An isoleucine on one strand of our target offers a binder two things at once: a backbone to hydrogen-bond with and a greasy side chain to lean on. The target is an archaeal nucleotidyltransferase family protein, and the binder is a nanobody whose CDR3 loop lies along that strand. Every structure and binding effect here comes from computation rather than measurement.

Target sequence: MKAVLLCAGYGTRLYPLTKDKPKHLLDVGGKPILEHLLDKVQDVDAVDGVYLVTNAKFFYSFLEWAKDYAYRNPRAKRIEILNDGTDSNDARLGALGDVLFAIKKKGVKEDLLLIAADNLFDFQLTGMKKMFDQKGKTVIALFDVKDRSLARHYGVVQVDGDGKLVHFVEKPEHPQSTLVSTGIYFLPQRDLRLLDVYVKYGYSTDKIGSFFEWLHKKEDVYCYTALERWYDIGTKEQLEEASRHYAQKQVLL

Starting nanobody: QVQLQESGGGLVQPGGSLRLSCAASGFTFRNHFMSWVRQAPGEGREWVSSISKKGDSTYYADSVKGRFTIARDNVKNTLYLLMDSLKSDDTAVYYCAKDLDYDINGDFSGYWGQGTQVTVSS

Modelled complex:
């Protein structure tokens, strides 16, 4: 299977930290956010290659990072840095647009691990992969934010007793739960075709959550509920909280 | 069929100037970011510069910043590299590239031209 890491965000809410540096290369706990994710991906033996999707503004930053990373990690999985050709936030393809870009450019015809690369988490992808293998269906990772006002910023989810997705509402004004989609997904090869169907019907490619809101009405989708910490790195406050957690975790080791 | 044809290379003295051109055909030129890559004798490929689809954003390697200017003409389907203050270290074959990508375990990938030789005299 392949992994696609979505690194094409412009990080405007983290200015000035991200004015000249992609947010995925900001340090948390002594290493880049992206490297925490690559450590998790490294443990998934079925992943034999990684597509890192970036934009034209930050392509050189990821190229320089990749040269250093390859030197430090001679046994790393294959990583290809793909430039989506956008140069401003207004011209962005959107998260789903970048997934489609990578799939088409590389002719991906296999199962996919999809990660929004502004996520930090303590759970292991191997447990989620085991559920994916057992179900043979799309699996999305969930986290309980325990705050309805916070849940409005995410895809809000309801799950049945078997872990099946029964409701998904992208950024609802009045959330029905505090259980949110995190931006970590396993997709079977057959569901990659449904991405093309979704776009052909004229649906937005900006938010990947909108695809899963549509998909679960067509196919069974299962959920992996993370019990461990998860951070969506979108603001300075979120970055600072994640930095405190990983600094504390490093001290206890 | 994607075709990229570089021209404008040659022999020049240190401090001199050259303008490289790349004629593009077989694709919708204005829909793709374009790059220059160079390769010195016995060395790996080095990214030089990239330009956005509209030409309103330009990116340069530190080794050429302030000396080189990338430009494009979307009417003529042509990519340019204006090279000023040339140094002996700029001696290389210069390649025009469509949709340049990078493999950490390999080299650059994308569609390439045949290259044009730039030689800065010693």

Numbering is sequential along each chain, not by an antibody scheme. Each candidate is compared with the working design, the best so far.

## Candidate 1: Two methionines

Problem: Binder Tyr59 rests on target Ala56 and Lys57, and binder Ile104 on target Ala66, Tyr69, Ala70 and Ile79. What do Tyr59Met and Ile104Met do?

Solution: Predicted binding is reduced, so the starting design stays. Met59 loses target Ala56, Met104 loses target Ala66, and binder Ser57 drops its hydrogen bond to target Asp87. Flexible methionines may fill these spots less snugly.

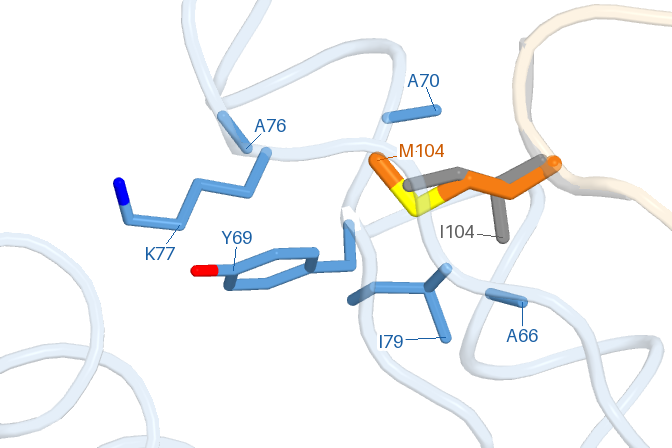
Ile104Met near target Ala66, Tyr69 and Ile79, with the old side chain gray, the new one orange and target residues blue. The close-ups each come from a single predicted structure, whose polar contacts are dashed; the text goes by what most predictions agree on, which may be fewer bonds.

## Candidate 2: An amide and a ring

Problem: Binder Asp101 touches target Leu82, bonds to the Asn83 backbone and forms a salt bridge with target Lys105. Binder Ile104 pairs backbones with target Ile79. How do Asp101Gln and Ile104Tyr fare?

Solution: The modelled interface deteriorates sharply, and both swaps are dropped. The nanobody cannot be placed reliably, so crowding by the larger side chains is only a guess.

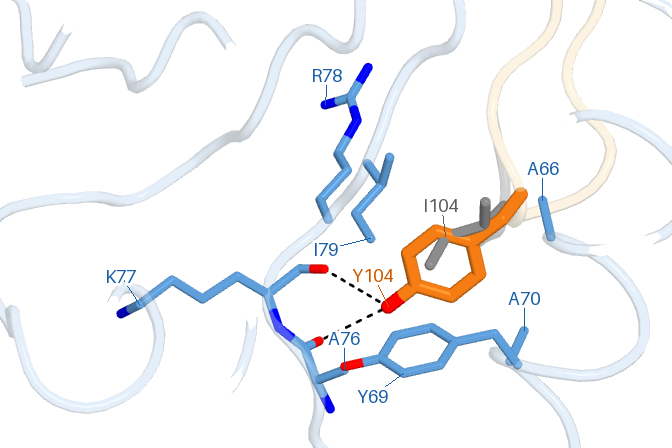
Ile104Tyr among target Ala66, Tyr69, Ala70 and Ile79.

## Candidate 3: Replacing two aspartates

Problem: Binder Asp101 has its salt bridge to target Lys105, while binder Asp103 has one to target Arg78 but sits near the negative Glu80. What follows from Asp101Ser and Asp103Leu?

Solution: The modelled interaction gets stronger, and this becomes the working design. Ser101 hydrogen-bonds to target Glu80, Leu103 lies against target Arg78 and Glu80, and binder Ile104 gains target Trp65 and Ile81. The new bond and reduced repulsion near Glu80 plausibly outweigh the lost salt bridges.

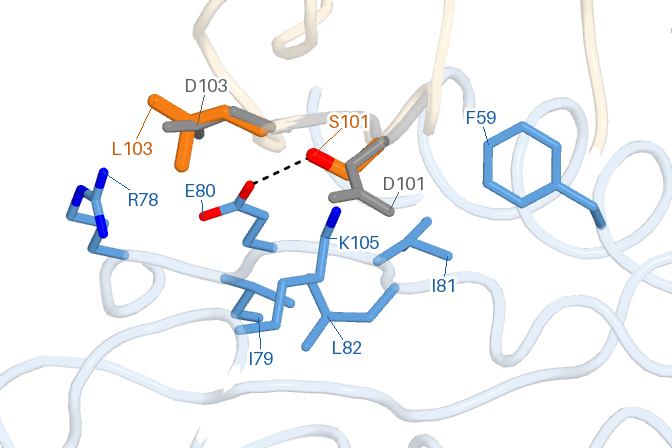
Asp101Ser and Asp103Leu beside target Arg78, Glu80, Leu82 and Lys105.

## Candidate 4: A methyl and a charge

Problem: Binder Ser101 bonds to target Glu80, and binder Leu103 touches target Arg78 and Glu80. What about Ser101Thr with Leu103Asp?

Solution: This candidate is predicted to bind more weakly and is set aside. Asp103 recovers the salt bridge to target Arg78 along with the like-charge encounter with Glu80, while Thr101 lacks serine's hydrogen bond. Binder Ile104 also loses packing. Either swap could be responsible.

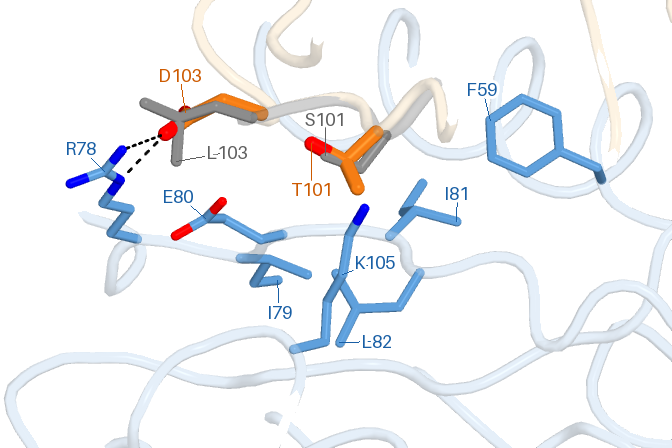
Ser101Thr and Leu103Asp beside target Arg78, Glu80 and Leu82.

## Candidate 5: One shorter, one longer

Problem: Binder Lys54 has no lasting contact with the target, and binder Asn105 touches target Ala70. Do Lys54Ser and Asn105Gln make a difference?

Solution: Predicted binding is improved, and both swaps are carried forward. Gln105 hydrogen-bonds to the backbone of target Lys77 and Ile79 and leans on Arg78, while Ser54 finds no steady partner. Glutamine's extra reach is the likelier explanation, though neither swap is tested alone.

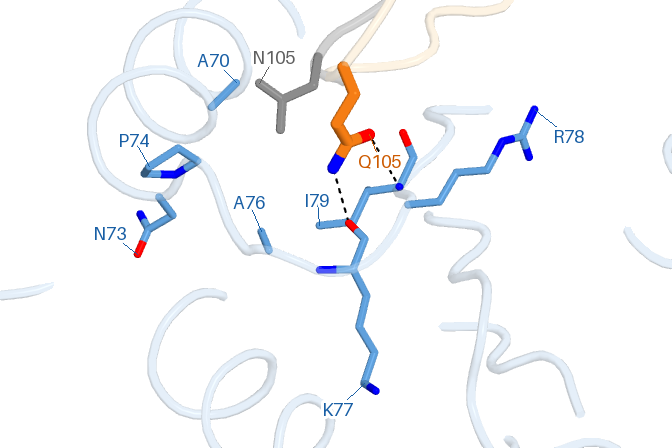
Asn105Gln near target Ala70, Lys77, Arg78 and Ile79.

## Candidate 6: A branch and an acid

Problem: In CDR1, binder Phe33 sits against target Asn83 and Gly85. Binder Leu103 rests on target Arg78. What happens with Phe33Ile and Leu103Asp?

Solution: Predicted binding is essentially unchanged, and the working design stands. Ile33 touches target Ala56 and Gly85, and Asp103 forms a salt bridge with target Arg78, but binder Ile104 and Gln105 lose some strand contacts. Gains and losses may cancel.

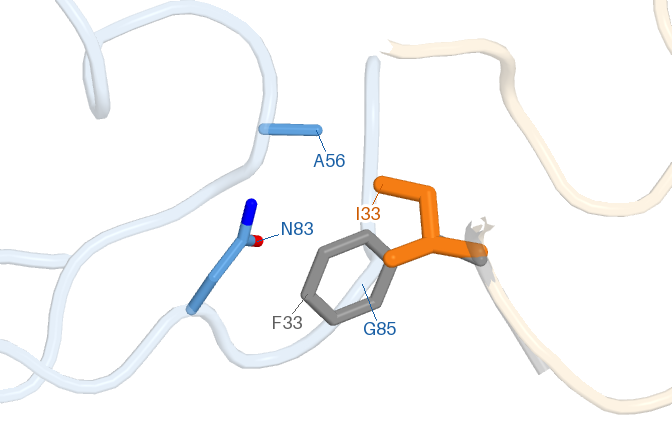
Phe33Ile with target Ala56, Asn83 and Gly85.

## Candidate 7: Arginine and valine

Problem: Binder Leu103 contacts target Arg78, and binder Phe108 covers target Leu63. Where do Leu103Arg and Phe108Val lead?

Solution: The pair is expected to hurt badly and is discarded. No dependable binding arrangement emerges. Arginine may repel target Arg78, and valine may be too short to cover Leu63.

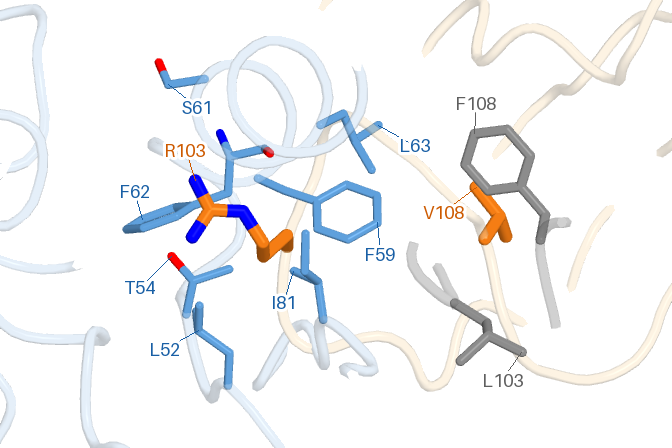
The Leu103Arg and Phe108Val variant laid onto the earlier design's pose, with target Phe59, Leu63 and Ile81.

## Candidate 8: Histidine and methionine

Problem: In CDR2, binder Ser52 grazes target Asp87, while binder Tyr59 spans target Ala56, Lys57 and Asp87. What is the effect of Ser52His and Tyr59Met?

Solution: The modelled interaction gets weaker, so neither swap stays. His52 bonds to the backbone of target Gly85 and touches Thr86 and Asp87, but Met59 keeps only target Ala56. As in candidate 1, losing the broad ring may be the cost.

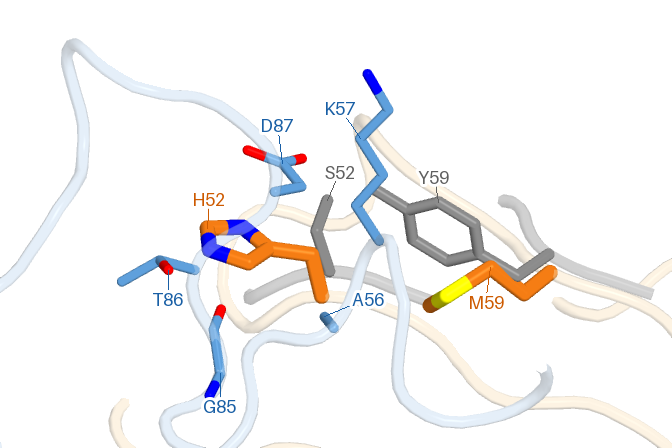
Ser52His and Tyr59Met near target Ala56, Lys57, Gly85 and Asp87.

## Candidate 9: Leucine and glutamate

Problem: Binder Phe33 meets target Asn83 and Gly85, and binder Asp107 has no consistent target partner. How do Phe33Leu and Asp107Glu compare?

Solution: The modelled interface improves greatly, giving a new working design. Leu33 touches target Ala56 and Gly85, while Glu107 makes no steady contact. Binder framework residue Asp62 gains packing and a backbone hydrogen bond with target Tyr60, though binder Gln105 loses target Arg78 and its bond to Ile79. The nanobody may settle differently, but Ile33 reaches the same partners in candidate 6, so contacts do not fully explain the gain.

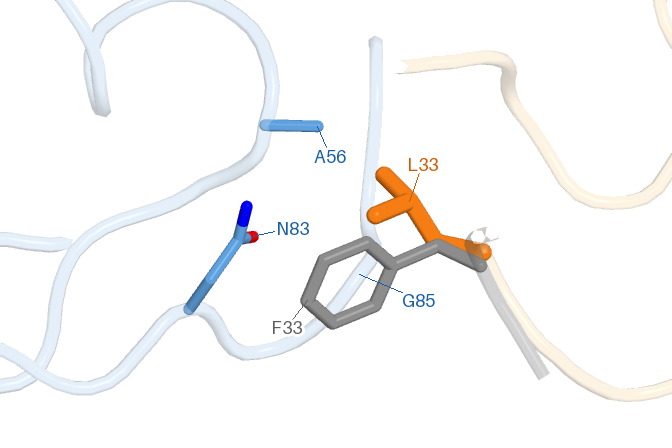
Phe33Leu with target Ala56, Asn83 and Gly85.

## Candidate 10: Two smaller side chains

Problem: Binder Leu100 only brushes target Phe59, Asn83 and Lys105, and binder Phe108 lies on target Leu63. What comes of Leu100Thr and Phe108Val?

Solution: Predicted binding is greatly reduced, and the working design is retained. There is no trustworthy pose to inspect. Phe108Val is shared with candidate 7, which casts suspicion on it without isolating it.

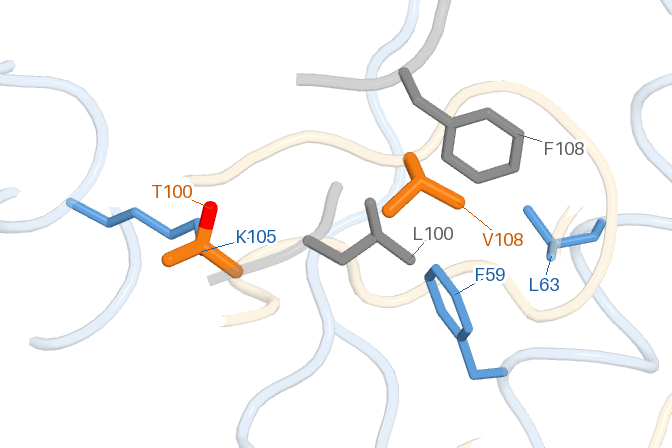
Leu100Thr and Phe108Val laid onto the earlier design's pose, near target Phe59, Leu63 and Lys105.

## Candidate 11: Threonine and methionine

Problem: Binder Lys53 skims target Gly85. Binder Tyr102 nestles against target Leu63, Ala66 and Ile81, pairing backbones with that isoleucine. What do Lys53Thr and Tyr102Met change?

Solution: The variant is predicted to bind far more weakly and is dropped. Met102 keeps the backbone bond, but its side chain reaches only target Leu63. Thr53 has no stable contact. The ring's span from helix to strand is probably what is missed.

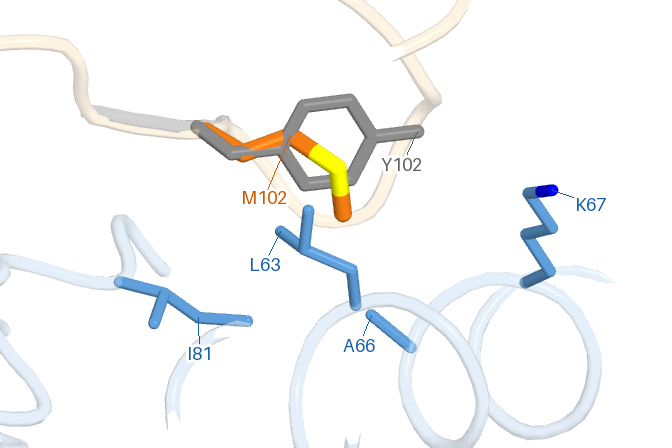
Tyr102Met among target Leu63, Ala66, Lys67 and Ile81.

## Candidate 12: Glycine and glutamate

Problem: Binder Ser52 now hydrogen-bonds to target Asp87, and binder Phe108 sits on target Leu63. How does the design respond to Ser52Gly and Phe108Glu?

Solution: The modelled interaction gets much weaker, and the swaps are left behind. The binder's placement is uncertain, but glycine removes a bonding hydroxyl and glutamate would put a charge against a greasy leucine. Both could contribute.

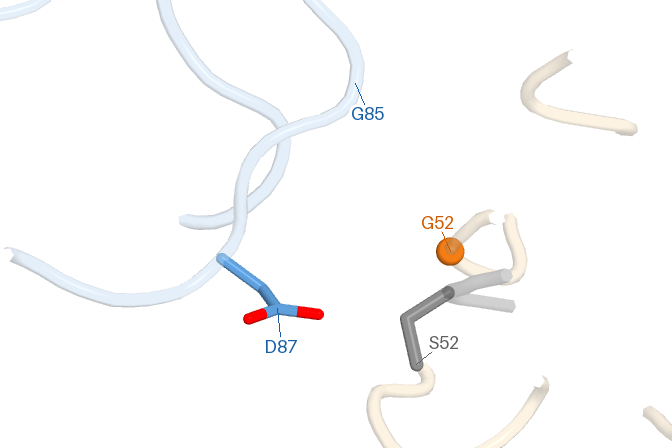
Ser52Gly beside target Gly85 and Asp87.

## Candidate 13: Neighbouring charges

Problem: Binder Tyr102 covers target Leu63, Ala66 and Ile81, and binder Leu103 touches target Arg78. What if we make Tyr102Glu and Leu103Lys?

Solution: These swaps are expected to hurt severely and are not kept. No reliable complex is predicted. Glutamate probably suits the nonpolar patch poorly, and lysine may repel target Arg78.

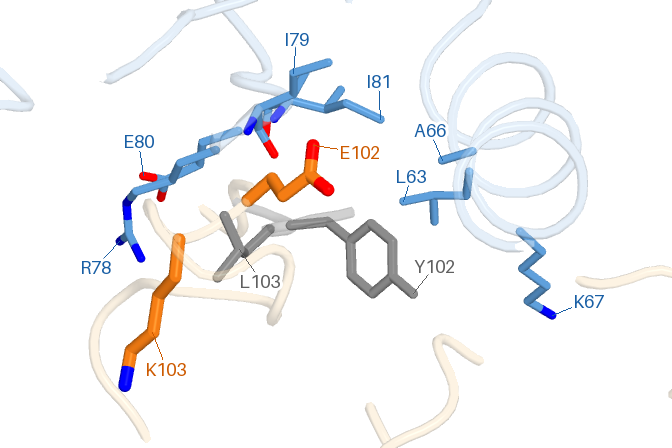
Tyr102Glu and Leu103Lys laid onto the earlier design's pose, near target Leu63, Ala66, Arg78 and Ile81.

## Candidate 14: Glutamine and leucine

Problem: Binder Lys53 lightly contacts target Gly85, and binder Tyr59 rests on target Ala56 and Lys57. What do Lys53Gln and Tyr59Leu bring?

Solution: The modelled interface deteriorates markedly, so the working design stays. Gln53 settles against target Gly85, but Leu59 hardly reaches tyrosine's partners, and binder Ala61 and Asp62 lose target Tyr60. The ring may help seat the neighbouring framework.

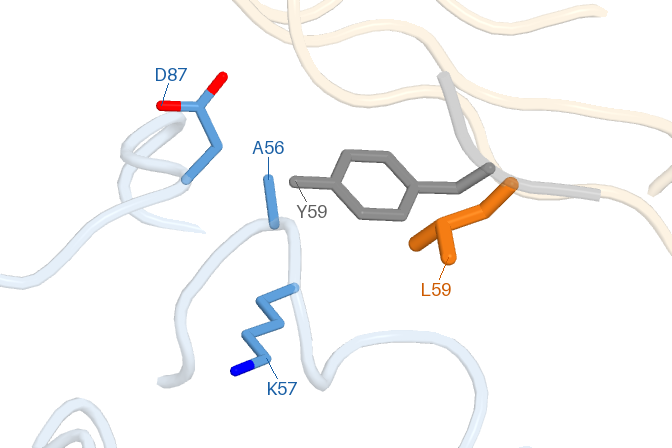
Tyr59Leu near target Ala56, Lys57 and Asp87.

## What this target wants

The best design overall is candidate 9, which is predicted to bind far more tightly than the start. It carries Phe33Leu, Lys54Ser, Asp101Ser, Asp103Leu, Asn105Gln and Asp107Glu.

Final sequence: QVQLQESGGGLVQPGGSLRLSCAASGFTFRNHLMSWVRQAPGEGREWVSSISKSGDSTYYADSVKGRFTIARDNVKNTLYLLMDSLKSDDTAVYYCAKDLSYLIQGEFSGYWGQGTQVTVSS

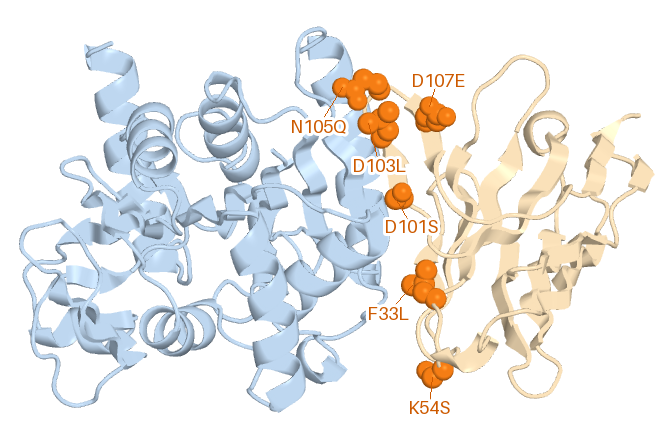
The final complex, with the target pale blue, the binder pale orange and side chains that differ from the start as orange spheres.

The predictions favor a CDR3 that pairs with the target's strand: binder Tyr102 and Ile104 bond to the backbones of target Ile81 and Ile79 while their side chains cover the adjacent helix. Around them, the preferred binder has a small hydrogen-bond donor at 101 for target Glu80, leucine at 103 against target Arg78, and glutamine at 105 reaching the target backbone.

Elsewhere, the predictions favor binder rings at 108, over target Leu63, and at 59, over target Ala56 and Lys57. Leucine fits at binder position 33, serines at 52 and 57 bond to target Asp87, and framework Trp47, Ala61 and Asp62 meet target Tyr60.

They disfavor replacing the binder's rings at 59, 102 and 108 with aliphatic or charged side chains, enlarging Ile104, or putting a positive charge at 103. Since every swap comes paired with another, these single-position preferences remain inferences.